# Fitting a minibinder to pyrroline-5-carboxylate reductase

An exposed strand edge needs hydrogen-bond partners, while the greasy helix faces beside it need nonpolar cover. This site on pyrroline-5-carboxylate reductase, a proline biosynthesis enzyme from Bacteroidota, presents both problems to a 63-residue minibinder. Nothing here is measured in a lab: every structure and outcome comes from computer prediction.

Target sequence: MQKIVRAMPNLPAQIGKGLTSYVASPEVSRIELLTVESLLDTTGKSIKVSNEELIDASTGISGSGPAYVFYFMQSMMEAALQMGFSKNDSTVLVSQTFTGAVELFNQSNLSPNSWMERVASKGGTTRAALDSMDDNNINELIKEAAFAAFNRAVELGKEY

Starting binder: MTLRERIEEHERGVRRFFEPYLEELARQGIDVTIGPAPGPAAAVPEDSPEGDAFIIITITIHN

The binder lays its first helix against the target's helices and pairs its second strand with the target's strand. All substitutions are in the binder. Each mutant is made from, and compared with, the best design so far, called the template.

## P40I/I55A

What happens when loop Pro40, which grazes target Tyr160, changes along with strand Ile55, which rests on target Pro9? The mutant underperforms badly in silico, with no reliable binding pose. Alanine probably leaves Pro9 poorly covered, and losing proline may loosen the loop.

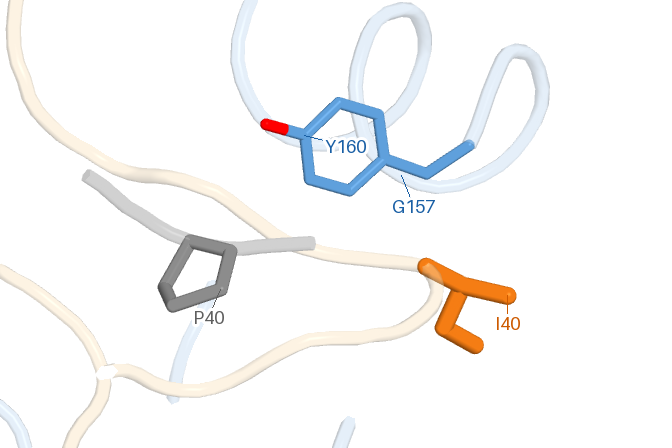
P40I overlaid on the earlier pose near target Gly157 and Tyr160, with the old side chain gray, the new one orange and target residues blue. Throughout, dashed lines are the polar contacts of just the one model drawn; the description keeps to bonds found in a majority of the models.

## Y21I/P38Y/I55W

Helix Tyr21 covers target Ser38 and Leu39, loop Pro38 brushes target Arg6 and Tyr160, and Ile55 meets target Pro9. How do their replacements fare? They underperform by a wide margin, and the modelled placement is uncertain. Tryptophan may crowd Pro9, while isoleucine lacks tyrosine's reach.

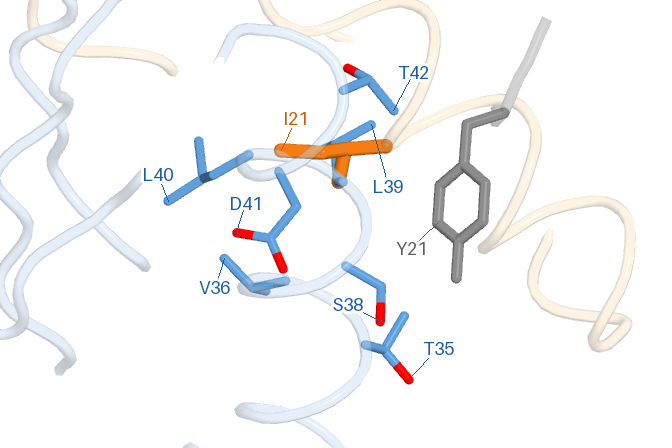
Y21I overlaid on the earlier pose near target Ser38, Leu39 and Thr42.

## F17Y/Y21L

Helix Phe17 lies against target Gln14, Ile15, Gly16, Thr42 and Thr43, a turn from Tyr21. What does changing both rings do? The mutant greatly underperforms, leaving no trustworthy complex. The added hydroxyl may fit poorly, or leucine may cover target Leu39 less well.

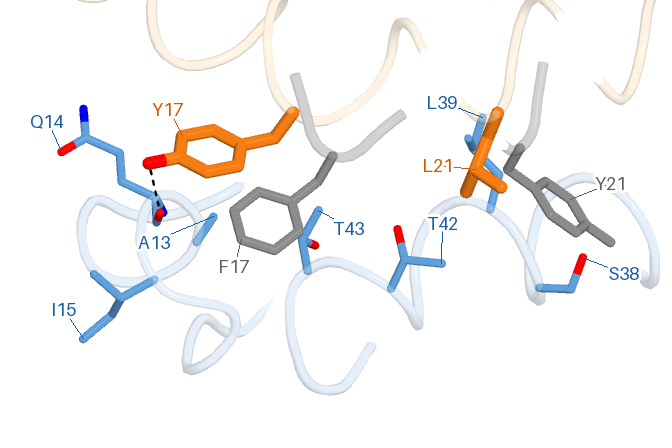
F17Y/Y21L with target Gln14, Ile15, Leu39 and Thr42.

## H10R/G39S

Helix His10 hydrogen-bonds to the backbone of target Pro9 and Asn10 and touches target Leu11; loop Gly39 skims target Tyr160. How do arginine and serine compare? They underperform severely, without a credible pose. Arginine may be too long here, or the loop may need glycine's flexibility.

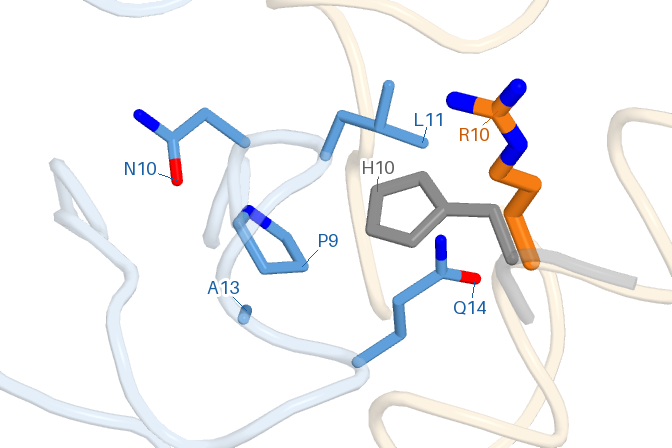
H10R overlaid on the earlier pose near target Pro9, Asn10 and Leu11.

## V14M/I56R/I61G

Helix Val14 contacts target Pro9 and Ala13. On the strand, Ile56 meets target Met8, and Ile61 pairs with target Lys3 beside Val28, Glu32 and Val36. What follows from replacing all three? The mutant underperforms heavily and cannot be placed with confidence. Glycine likely weakens the strand, and arginine may be repelled by target Arg6.

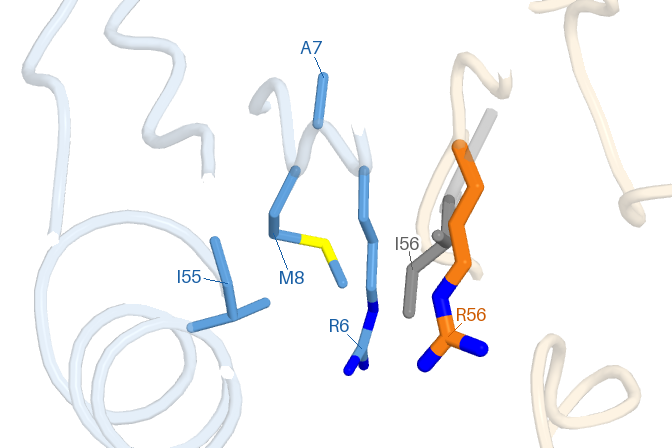
I56R with target Arg6, Ala7 and Met8.

## A43L/N63Q

Loop Ala43 touches target Tyr160 and bonds to it through the backbone, while terminal Asn63 hydrogen-bonds to target Lys3. What do longer side chains do? The mutant ties with the template in silico and is not kept. Leu43 reaches target Leu156, Glu159 and Tyr160, but both hydrogen bonds go, as does His10's to target Pro9. Gains and losses may cancel.

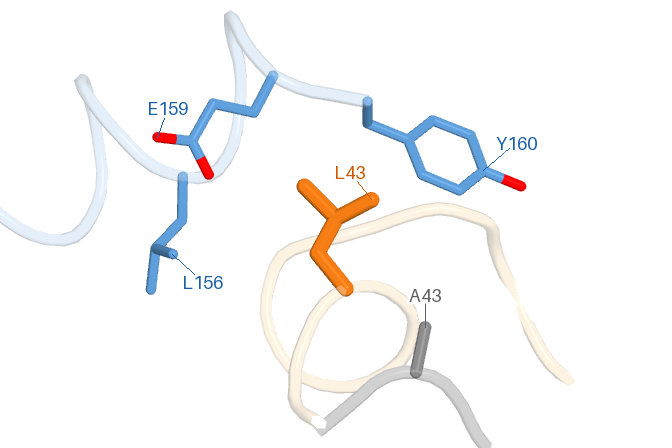
A43L with target Leu156, Glu159 and Tyr160.

## H10Y/I57T

Strand Ile57 pairs with target Ala7 and packs against it and Pro9. What if it changes together with His10, beside target Leu11? The result underperforms sharply, its pose unresolved. Threonine keeps the branched shape but brings a hydroxyl to a nonpolar contact, and tyrosine may not reproduce histidine's bonding.

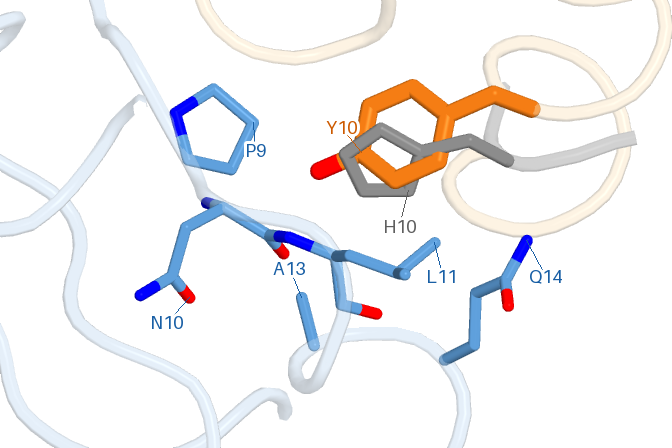
H10Y with target Pro9, Asn10 and Leu11.

## L25A/D47E

Helix Leu25 leans on target Thr35, and loop Asp47 has no lasting target contact. How much do they matter? The mutant underperforms by a long way, with no dependable pose. So few contacts hardly explain this; Leu25 may also support the binder's own fold.

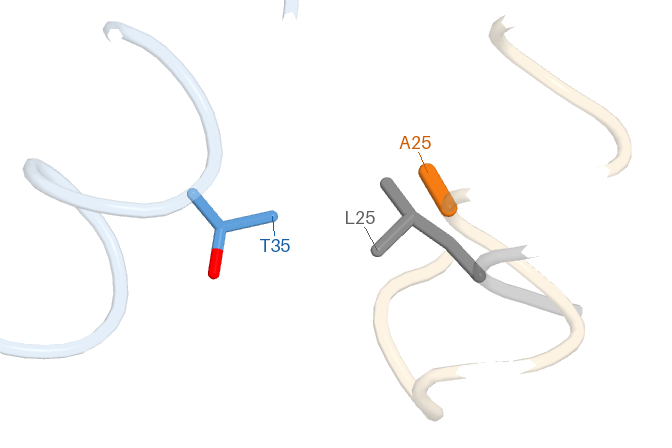
L25A with target Thr35.

## F17Y/G39K/I61Q

How does the binder respond to more polarity at Phe17, by target Thr42, at Gly39, by target Tyr160, and at Ile61, by target Val28? It underperforms drastically and finds no convincing position. Glutamine plausibly suits the target's valines poorly, though any of the three could be responsible.

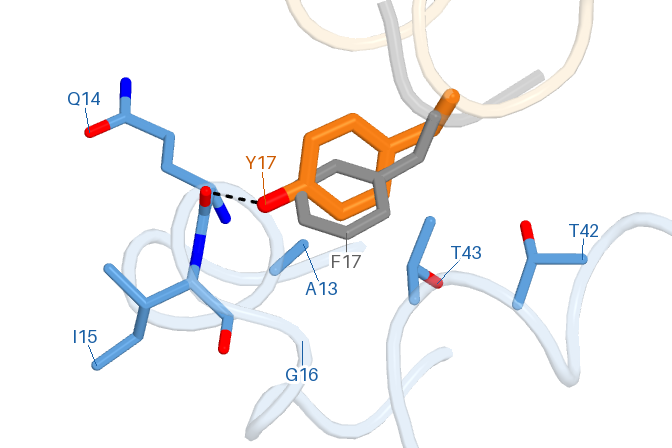
F17Y with target Gln14, Ile15, Thr42 and Thr43.

## V14S/F17Y/I34W

Val14 meets target Ala13, Phe17 meets target Ile15, and Ile34, on the first strand, meets target Leu39. What do two hydroxyls and a large ring bring? The mutant far underperforms the template, and its docking is doubtful. Serine gives up nonpolar surface, and tryptophan may overfill the space beside Leu39.

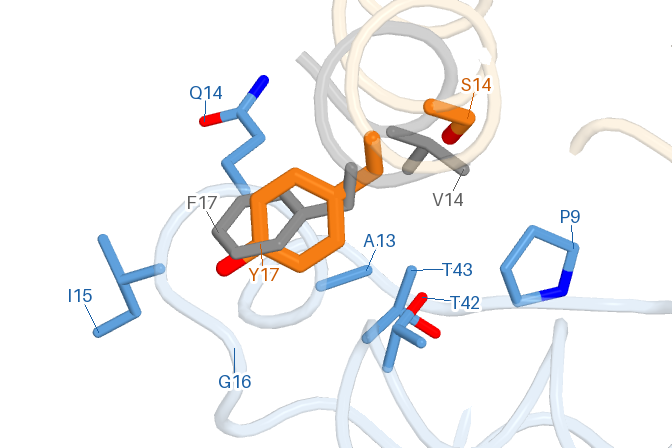
F17Y/V14S with target Pro9, Ala13, Ile15 and Thr42.

## F18N/F54I/T58I

Helix Phe18 covers target Leu39, Leu40 and Thr43; loop Phe54 touches target Met8 and Thr59; strand Thr58 touches target Ile4. What comes of this combination? It underperforms steeply, yielding no reliable complex. Asparagine against two leucines is a likely cost, as is losing the ring at 54.

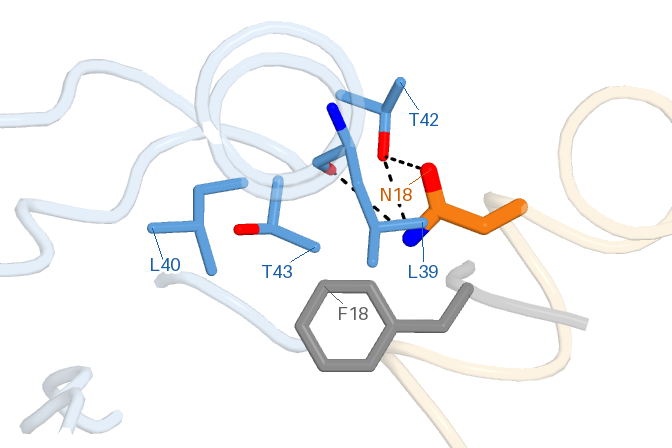
F18N with target Leu39, Leu40 and Thr43.

## V14F/F18H

What if Val14, against target Pro9, grows while Phe18, against the target's leucines, turns polar? The mutant underperforms greatly, and no pose stands out. Phenylalanine may be too bulky at 14, and histidine may be too polar for the leucine patch.

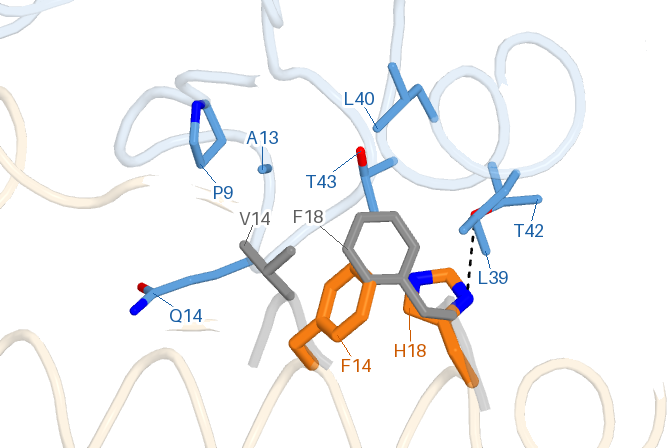
F18H/V14F with target Pro9, Ala13, Leu39 and Leu40.

## E9V/F54W/I59K

Helix Glu9 grazes target Gln14, and Phe54 sits on target Met8. Strand Ile59 pairs with target Val5 and contacts Val36, Leu39 and Leu40. How does this trio fare? It underperforms badly, with placement uncertain. Burying lysine's charge among those nonpolar residues is a plausible cause.

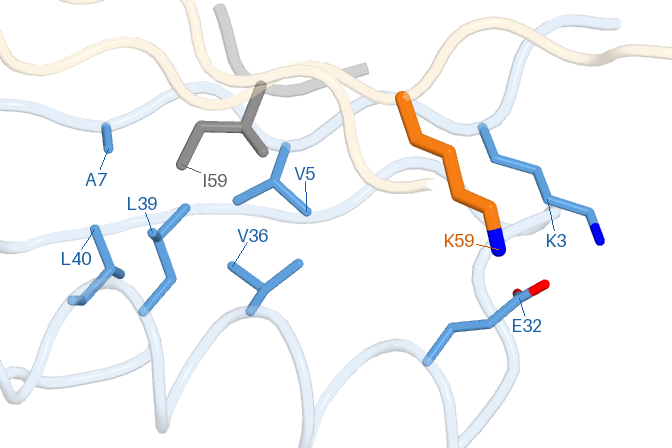
I59K overlaid on the earlier pose near target Val5, Val36, Leu39 and Leu40.

## I34V/D47S/F54Y

Ile34 touches target Leu39, Asp47 makes no steady contact, and Phe54 lies on target Met8 and Thr59. What do these modest changes do? The mutant runs level with the template, which stays. Val34 almost loses Leu39, while Tyr54 adds target Asn10 and Gly63, suggesting room for its hydroxyl.

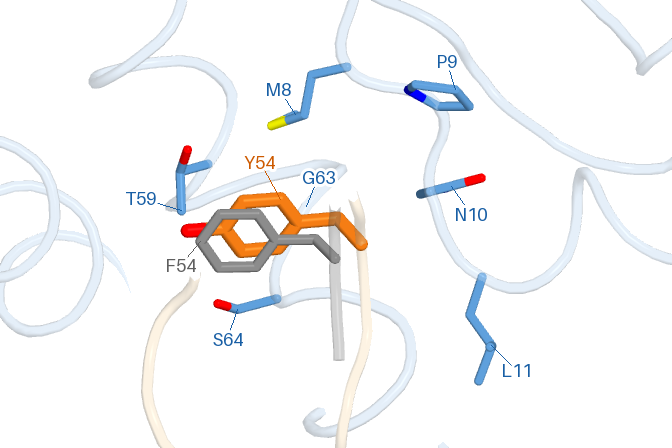
F54Y with target Met8, Asn10, Thr59 and Gly63.

## H10F/F17H/A53P

What happens when His10, by target Leu11, and Phe17, by target Thr42, trade rings, and loop Ala53, with no steady contact, becomes proline? The mutant outperforms the template in silico and replaces it. Phe10 spreads over target Pro9, Asn10, Leu11 and Gln14. His17 hydrogen-bonds to the backbone of target Gln14 and Thr42, which phenylalanine's ring cannot do. Pro53 stays off the target but may stiffen the loop. The credit cannot be divided.

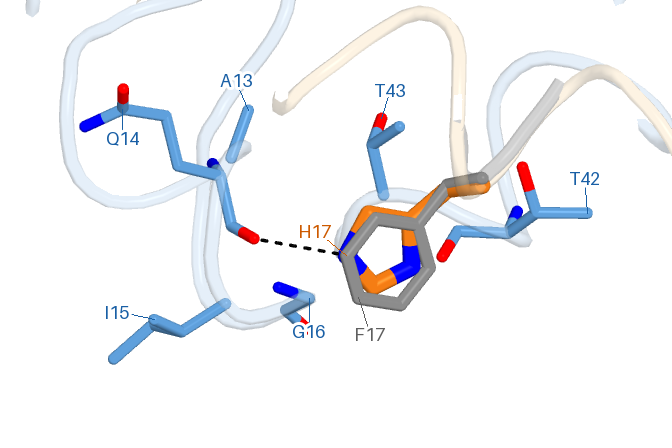
F17H with target Gln14, Ile15, Thr42 and Thr43.

## F10A/H17R

Phe10 now covers target Pro9 through Leu11, and His17 bridges target Gln14 and Thr42. How do alanine and arginine compare? The mutant plainly underperforms. Arg17 keeps the bond to the Thr42 backbone but not to Gln14, and Ala10 only brushes target Leu11 and Gln14. Lost packing at 10 is the likely cost.

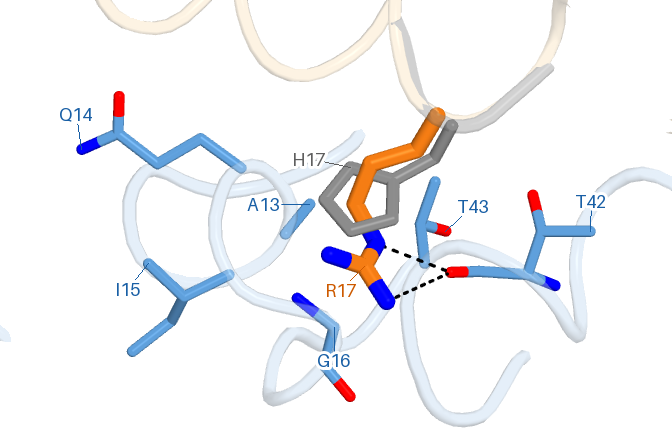
H17R with target Gln14, Ile15, Thr42 and Thr43.

## F10H/H17R

What if Phe10, on target Leu11, returns to histidine as His17, on target Thr42, becomes arginine? This mutant outperforms the template by a large margin and takes its place. His10 packs against Leu11, while Arg17 bonds to the Thr42 backbone and lies along target Thr42 and Thr43. Binder Leu25 and Val32 gain contact with target Leu39, though Leu22 loses it.

Only position 10 differs from the previous mutant, so histidine clearly beats alanine alongside Arg17, probably by covering Leu11. Arginine's own share is not isolated.

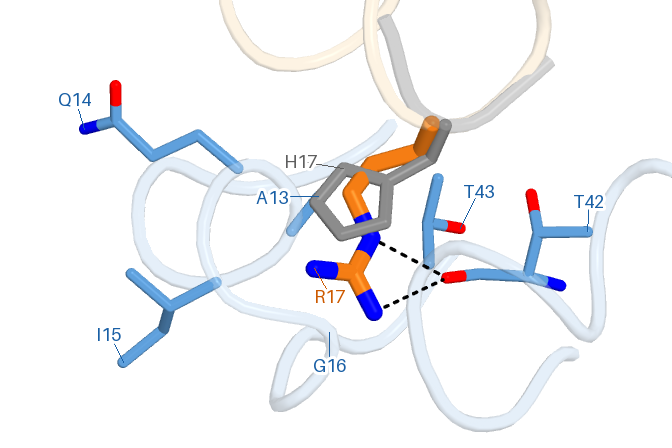
H17R with target Ile15, Gly16, Thr42 and Thr43.

## F18L/L25K/I56A

Phe18 and Leu25 both touch target Leu39, and Ile56 lies along target Arg6, Ala7 and Met8. What does replacing them do? The mutant underperforms heavily in silico. Leu18 keeps target Leu39 and Thr43, but Lys25 shifts to target Thr35 and Ala56 hardly reaches the target strand. Thinner nonpolar packing probably explains the drop.

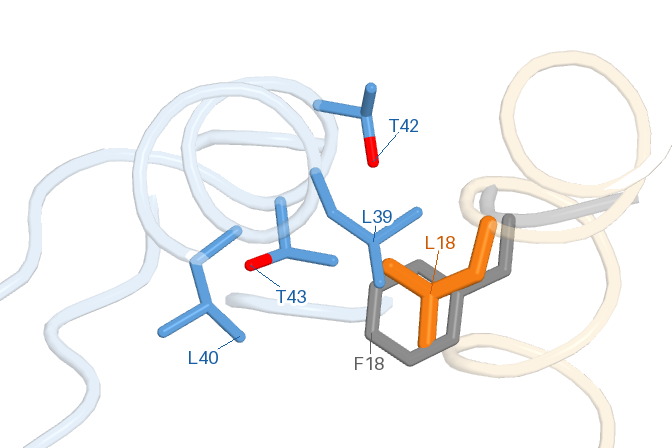
F18L with target Leu39, Leu40 and Thr43.

## G13T/I56S/I59D

Helix Gly13 skims target Gln14, Ile56 flanks target Met8, and Ile59 packs against target Val5 and Val36. How do polar side chains fare here? They underperform severely, leaving the pose in doubt. Aspartate would bury a charge, and serine would give up packing along the strand.

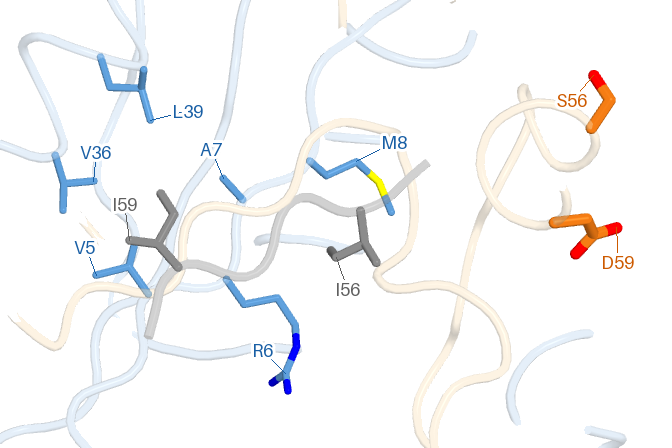
I59D/I56S overlaid on the earlier pose near target Val5, Met8 and Val36.

## What the predictions favor

The best design is the F10H/H17R mutant, which differs from the start only by F17R/A53P. It far outperforms the start in silico, with a confidently predicted interface.

Final binder: MTLRERIEEHERGVRRRFEPYLEELARQGIDVTIGPAPGPAAAVPEDSPEGDPFIIITITIHN

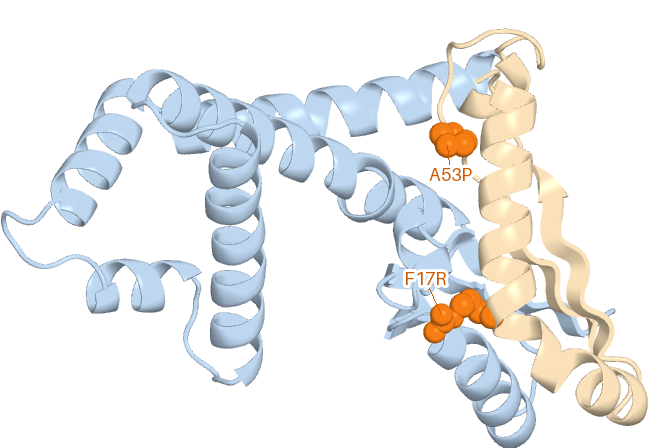
The whole final complex, target pale blue and binder pale orange, with side chains that differ from the start as orange spheres.

The predictions favor a strand whose positions 57, 59 and 61 pair with target Ala7, Val5 and Lys3. Isoleucine suits all three, and also positions 55 and 56, which cover target Pro9 and Met8. Phenylalanine or tyrosine fits at 54, beside target Thr59.

On the helix, they favor nonpolar cover for target Leu39 from Phe18, Tyr21 and Leu25, with histidine at 10 against target Leu11. Position 17 does best with a side chain that can hydrogen-bond to the target's Thr42 backbone, arginine or histidine, both seen only alongside Pro53.

Every mutant combines substitutions, so the cautions apply to combinations. The predictions disfavor charge at 59, small or polar replacements for the strand isoleucines, polar residues at 18, alanine at 10 and tyrosine at 17.